Side-chain replacements in a minibinder against MalR

The site on MalR, a putative regulatory protein from Fusobacterium mortiferum, posed a problem of mixed chemistry. Methionine, isoleucine and tryptophan side chains lay among glutamates, lysines and exposed backbone, so the 65-residue binder had to cover nonpolar surface without leaving polar groups short of partners. All structures and binding effects described here were predicted by computation, and none was measured in a laboratory.

Target sequence: MIDLERKNKYKCSIEYTLSFMGGKWKPIILWHLGTEGIHRYGELKRKLDGITHKMLAQQLKELADDNLIIRKEYPQVPPKVEYSITEKGMGLMEILNLMHKWGQEN

Starting binder: ESKIEKKFKENRKFYKEFFKFLREYGGEFDDEDKELQAKTQYYSVQGDFELARKYFKKLKKRFEQ

Folding the sequences together gives this model.
């Protein structure tokens, strides 16, 4: 379901898209989860060189709040927390793949 | 219905099936299942849905009775 109130805040549809996946870290997080599957928090942090714990936690929360990823906690000892991309989030992967290809060629 | 529209419907059906499977079984995945999931996703991102479906089929077989 499209959030028309949120969408109508933007004159440009690219701005609307960037409200979901813009910034330094969100595209990179989505790329890893979309192409490489499920990750634990530590696996993501190790792949995102230079990100702080506070920043990664905030980025993941925002992505989850937008229904682009799912955070799942498993009741075991010690607790296992996993992150995975949603079907909605996979819808952004064609865009990210084109960004990836441009980066490879330039 | 154009060739492009048929392809879009098939890709959308693939993702619906795949994510339904992940919701049902994802909590039970071992390392090999996660690798098959990753390959399925990787090739779907590359647009190779034939290969993506191949890996998805292998993944599904691991959960058949």
């Amino acid at each position: 379901m499209i959030d028309l109130e949120r969408k109508n805040k933007y004159k440009c549809s690219i701005e609307y898209t960037l409200s979901f996946m813009g910034g330094k870290w969100k595209p990179i997080i989505l790329w890893h989860l979309g192409t490489e599957g499920i990750h634990r928090y530590g696996e993501l942090k190790r792949k995102l060189d230079g990100i702080t714990h506070k920043m990664l936690a905030q980025q993941l929360k925002e992505l989850a709040d937008d229904n682009l990823i799912i955070r799942k906690e498993y009741p075991q000892v010690p607790p296992k927390v996993e992150y995975s991309i949603t079907e909605k989030g996979m819808g952004l992967m064609e865009i990210l793949n084109l960004m990836h290809k441009w980066g490879q060629e330039n | 219905e154009s060739k492009i529209e048929k392809k879009f419907k098939e890709n959308r059906k693939f993702y619906k099936e795949f994510f339904k499977f992940l919701r049902e079984y994802g909590g039970e995945f071992d390392d090999e299942d996660k690798e098959l999931q990753a390959k399925t996703q990787y090739y779907s991102v590359q647009g190779d849905f034939e290969l993506a479906r191949k890996y998805f089929k292998k993944l599904k077989k691991r959960f058949e009775q």

At the start, Tyr15 and Phe19 of the binder's first helix lay against target Met90. Its second helix stretched from Lys34, in a salt bridge with target Glu82, to Val45, beside target Trp31. Each variant was built on the best design so far, called the working design.

1. F19H and Q37I changed both of these helices. Phe19 had rested against target Ile85, Thr86, Glu87 and Met90, and Gln37 against target Ile38. The pair was predicted to weaken binding greatly and was dropped. No reliable bound arrangement emerged. A smaller, more polar histidine may have suited the phenylalanine's site poorly, but its effect could not be separated from that of Q37I.

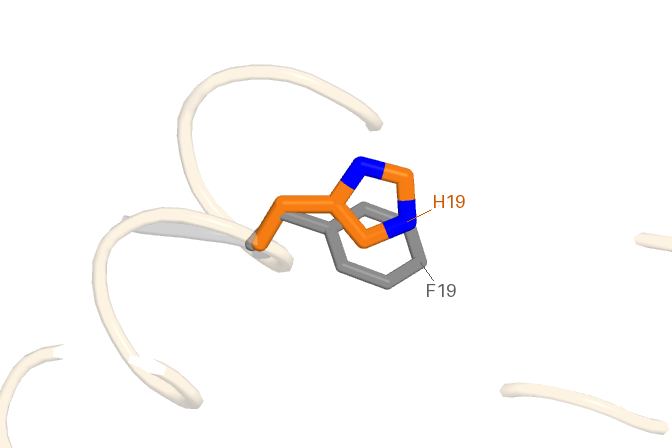
F19H, with the earlier binder superimposed on the variant, the old side chain gray and the new one orange; target residues, blue in other close-ups, are too distant to be drawn. Here and below, any dashes link polar atoms that lie close in one sampled model; the text counts only contacts that most of the models share.

2. Q37Y and V45L enlarged two side chains on the second helix. Gln37 had touched target Ile38, while Val45 had sat among target Trp31, Thr35, Met93 and Asn97, its backbone hydrogen-bonded to that asparagine. By the model, this variant was far less likely to bind, and the starting design stayed. The binder could not be placed with confidence, so crowding by either larger residue remained only a possible cause.

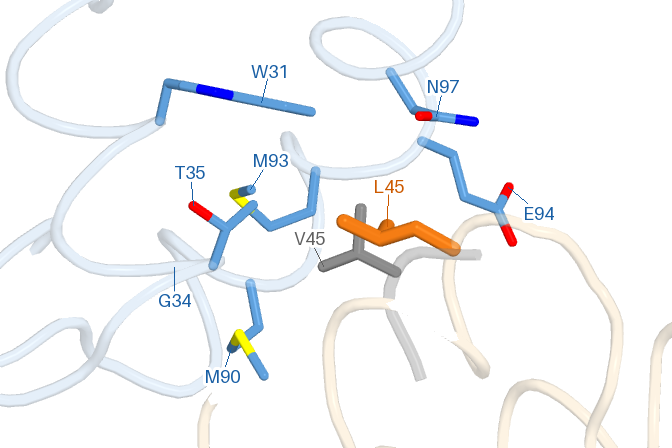
V45L beside target Trp31, Thr35, Met90, Met93 and Asn97.

3. Q46M replaced a second-helix glutamine that had only grazed target Asn97. The replacement was expected to help and entered the working design. Met46 lay against target Trp31, and its flexible, sulfur-containing side chain probably made a better partner for the indole ring than the polar amide had.

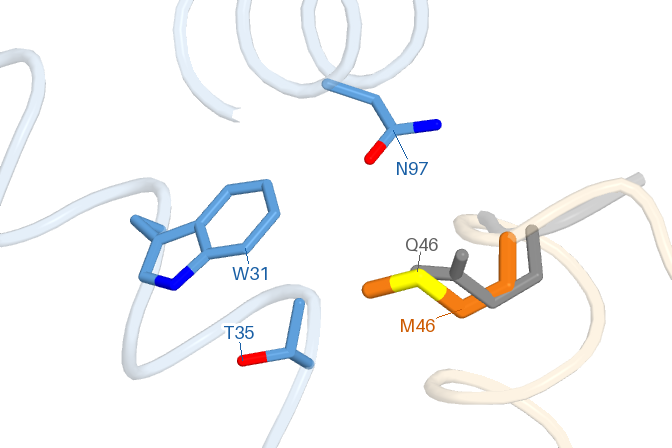
Q46M with target Trp31, Thr35 and Asn97.

4. Y15N and K16Y on the first helix were combined with Q37Y and V45Y on the second. Tyr15 had covered target Met90, Lys16 had brushed target Glu87, Gln37 had met target Ile38, and Val45 had occupied the patch around target Met93. Binding was predicted to weaken sharply, and none of the four was kept. There was no dependable complex to inspect. Losing a ring at position 15 or forcing one in at 45 could have contributed, although neither was tested alone.

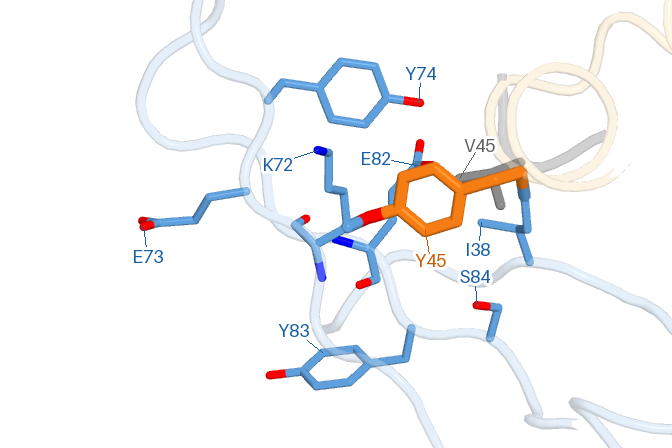
V45Y, with the earlier binder superimposed on the variant, near target Ile38, Lys72, Tyr74, Glu82 and Ser84.

5. S44A and M46Q removed a hydroxyl from the second helix and restored its original glutamine. Ser44 had made marginal contact with target Met90, and Met46 had leaned on target Trp31. Together they were expected to hurt, so the working design stood. Ala44 still scarcely reached target Met90, and Gln46 only skimmed target Trp31 and Asn97. Reduced contact with the tryptophan was the likely cost, in line with variant 3, even though binder Val45 now reached target Met90.

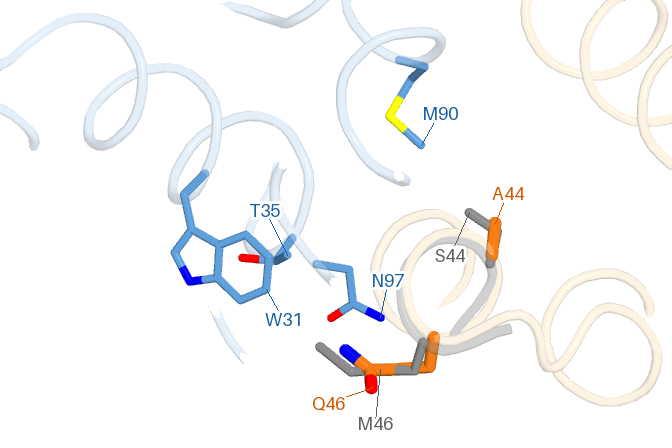
M46Q and S44A with target Trp31, Thr35, Met90 and Asn97.

6. F8K, in the first helix, and E28K, in the following loop, replaced residues that had no lasting contact with the target. The variant was predicted to strengthen binding and became the working design. Neither lysine engaged the target steadily, so contacts did not explain the gain. The added positive charge might have complemented the site's glutamates from a distance.

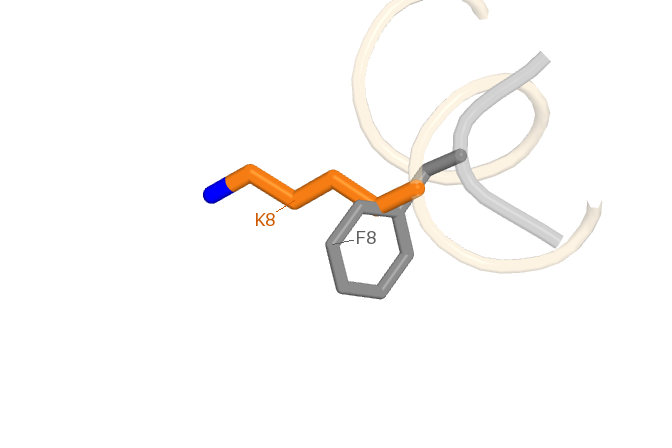
F8K, with no target residue near enough to be drawn.

7. Q37L exchanged the second-helix amide lying against target Ile38 for a branched hydrocarbon. The model made this variant much less likely to bind, and it was set aside. Leu37 still touched the isoleucine, but binder Phe19 lost target Ile85, binder Lys34 lost target Ile38, and binder Gln41 lost its hydrogen bond to the backbone of target Gly34. A reasonable local pairing had apparently shifted the wider interface.

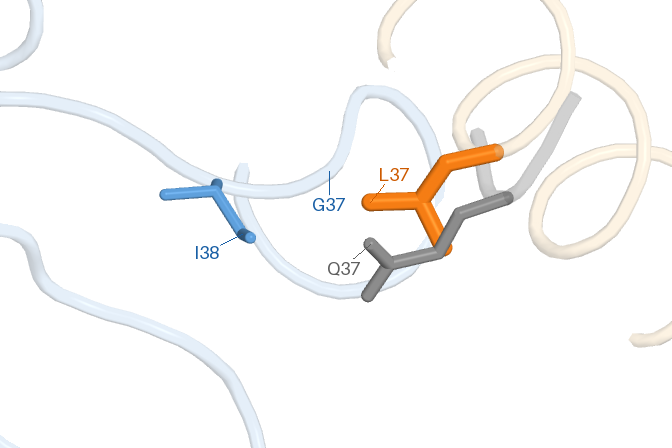
Q37L next to target Gly37 and Ile38.

8. G26Y put an aromatic ring on a loop position that had made no steady contact. It was predicted to weaken binding and was not carried forward. Tyr26 settled against target Ile38 and Ser84 and hydrogen-bonded to the serine, while binder Gln41 reached target Met90. However, the backbone hydrogen bond from binder Val45 to target Asn97 disappeared. In this arrangement, the new loop contacts may have come at the expense of the second helix's fit.

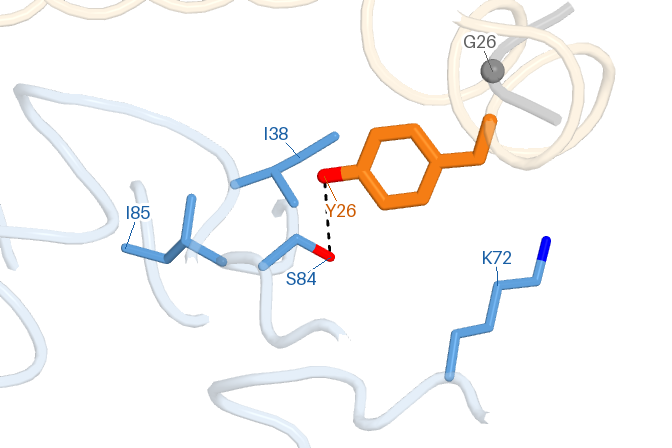
G26Y with target Ile38, Lys72, Ser84 and Ile85.

9. Y15L shortened the first-helix residue resting on target Met90, and K61E reversed a third-helix charge outside the interface. Predicted binding was about unchanged, and the working design stayed. Neither new residue held a target contact. Binder Gln41 and Val45 took up contact with target Met90, and binder Lys16 formed a salt bridge with target Glu87, which perhaps compensated for the missing ring.

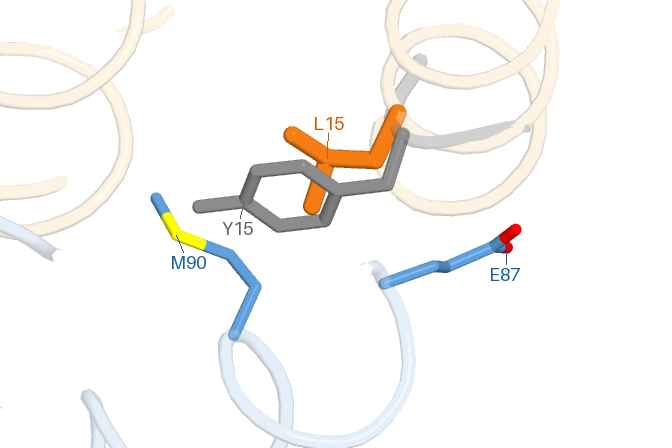
Y15L with target Glu87 and Met90.

10. F29L altered a loop phenylalanine with no persistent target partner. It was expected to hurt slightly and was left out. Leu29 found no partner either, so the contacts offered no explanation for the small decline.

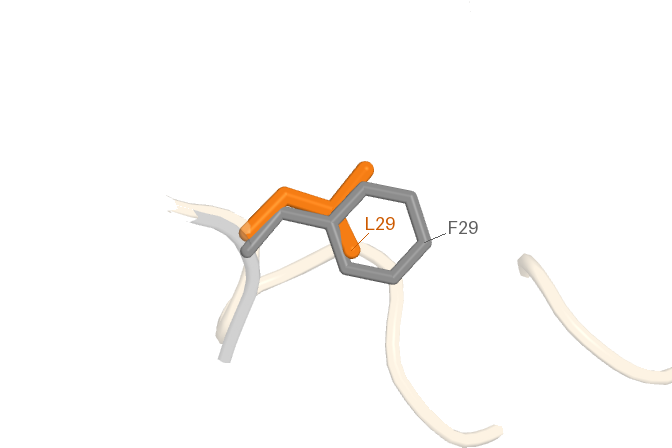
F29L, with no target residue within drawing distance.

11. F19Y, Q37W, Q41I and K61E spanned all three helices. Phe19 had covered target Ile85, Thr86, Glu87 and Met90, Gln37 had touched target Ile38, and Gln41 had hydrogen-bonded to the backbone of target Leu33 and Gly34. Lys61 had no partner. The combination was predicted to weaken binding severely and was discarded. Tyr19 kept its neighbours and added a hydrogen bond to the backbone of target Ile85, Trp37 met target Ile38 and Ser84, and Ile41 met target Gly34 and Met90. Binder Ala38, however, lost target Glu36. Isoleucine's inability to replace the glutamine's hydrogen bonds was one plausible cause, and the bulk of Trp37 another.

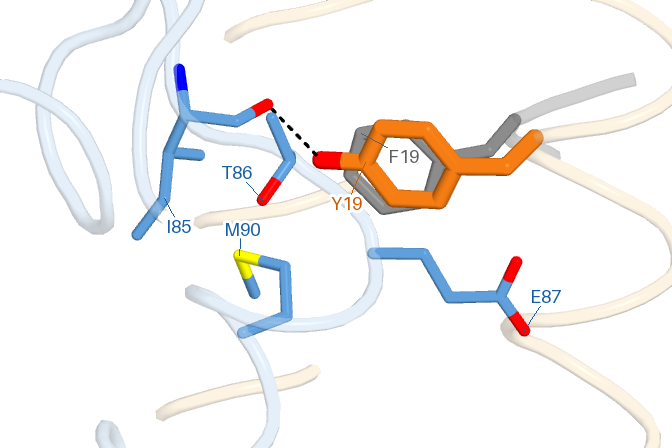
F19Y among target Ile85, Thr86, Glu87 and Met90.

12. K16R changed the first-helix lysine that had brushed target Glu87, and F29Y added a hydroxyl to the unengaged loop phenylalanine. By the model, the variant was about as likely to bind as the working design, which was retained. Arg16 remained at the fringe of target Glu87. Binder Tyr29 and Leu22 reached target Ile38 as binder Lys34 left it, and the backbone of binder Gly27 hydrogen-bonded to target Tyr74. The contacts seemed to have been redistributed without net benefit.

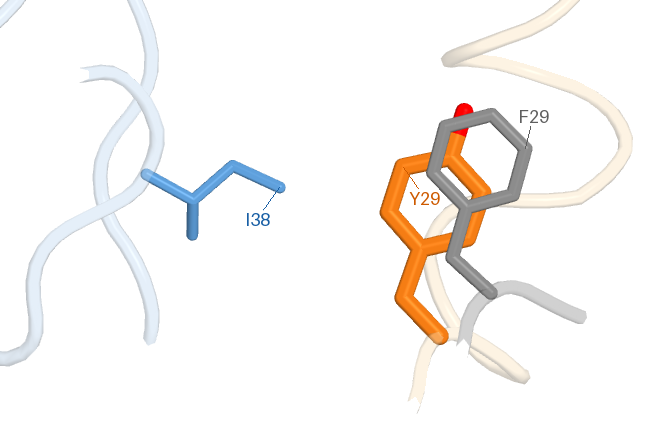
F29Y beside target Ile38.

13. K7Q and Y25H changed first-helix residues without steady contacts, while Q37T and M46Q changed the partners of target Ile38 and Trp31, respectively. The set was expected neither to help nor to hurt and was not adopted. Gln7, His25 and Thr37 held no target contact. Gln46 hydrogen-bonded to target Asn97 as binder Val45 lost its own bond there, and binder Tyr15 and Phe29 gained target Glu87 and Ile38, respectively. These gains may have offset the loss of the methionine.

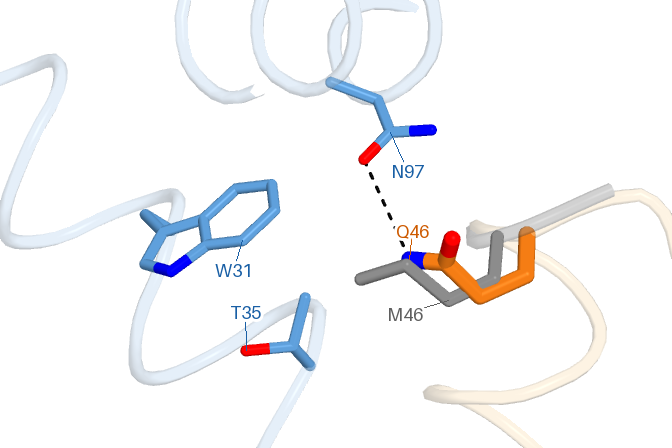
M46Q with target Trp31, Thr35 and Asn97.

14. M46H placed an imidazole where methionine had lain against target Trp31. Predicted binding hardly moved, and Met46 was kept. His46 also rested on the tryptophan, suggesting that a ring could serve there about as well as a thioether. Elsewhere, binder Gln41 gained target Met90 and binder Val45 lost its packing against target Asn97.

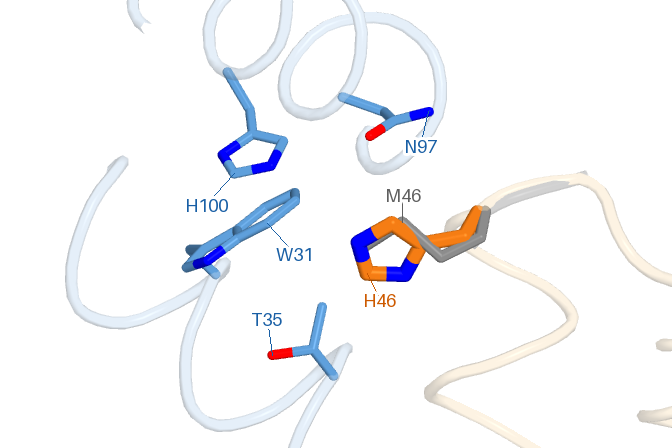
M46H with target Trp31, Thr35, Asn97 and His100.

15. R12K and K16R swapped the first-helix cations that had grazed target Glu87, G26Y replaced the unengaged loop glycine, and Q37I replaced the glutamine on target Ile38. The variant was predicted to strengthen binding, and all four replacements were kept. Lys12 and Arg16 stayed peripheral, and Ile37 only brushed target Ile38. Tyr26 now lay on target Ile70 and Lys72, the backbone of binder Gly27 bonded to target Tyr74, and binder Gln41 reached target Met90. Unlike in variant 8, binder Val45 kept its hydrogen bond. The tyrosine may have found a seat compatible with the second helix, although no single replacement could be credited.

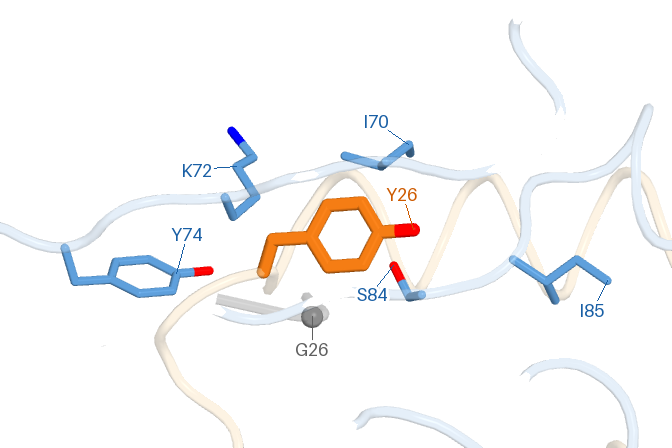
G26Y with target Ile70, Lys72, Tyr74, Ser84 and Ile85.

Variant 15 was the best design overall and, by the model, far more likely to bind than the start. It carried F8K, R12K, K16R, G26Y, E28K, Q37I and Q46M.

Final binder: ESKIEKKKKENKKFYREFFKFLREYYGKFDDEDKELIAKTQYYSVMGDFELARKYFKKLKKRFEQ

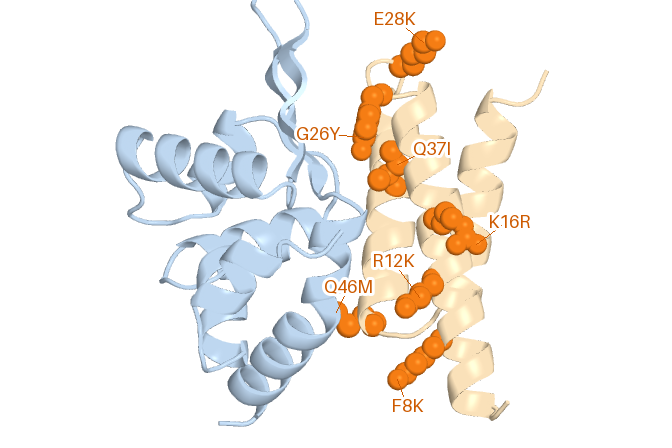
The final complex, with the target pale blue, the binder pale orange and the side chains that differ from the start shown as orange spheres.

The predictions favored a binder with Phe19 over target Ile85, Thr86, Glu87 and Met90, the Gln41 amide bonded to the backbone of target Leu33 and Gly34, and a compact Val45 against target Thr35, Met93 and Asn97. Every variant that altered these residues fared much worse, though always with other replacements present. Binder Lys34, Ala38 and Tyr42 supported the interface but were never varied, and Tyr15 appeared more dispensable. Position 46 generally did best with a side chain able to lie on target Trp31, either methionine or histidine. Lysines at positions 8 and 28 were favored as a pair.

Other predicted preferences depended on context. Binder Tyr26 hurt alone but belonged to the best design, where it reached target Ile70 and Lys72. Position 37 accepted glutamine and, in some combinations, threonine or isoleucine, whereas leucine was disfavored and aromatic residues appeared only in poor variants. Above all, the predictions argued against adding local contact at the cost of the second helix's hydrogen bonds.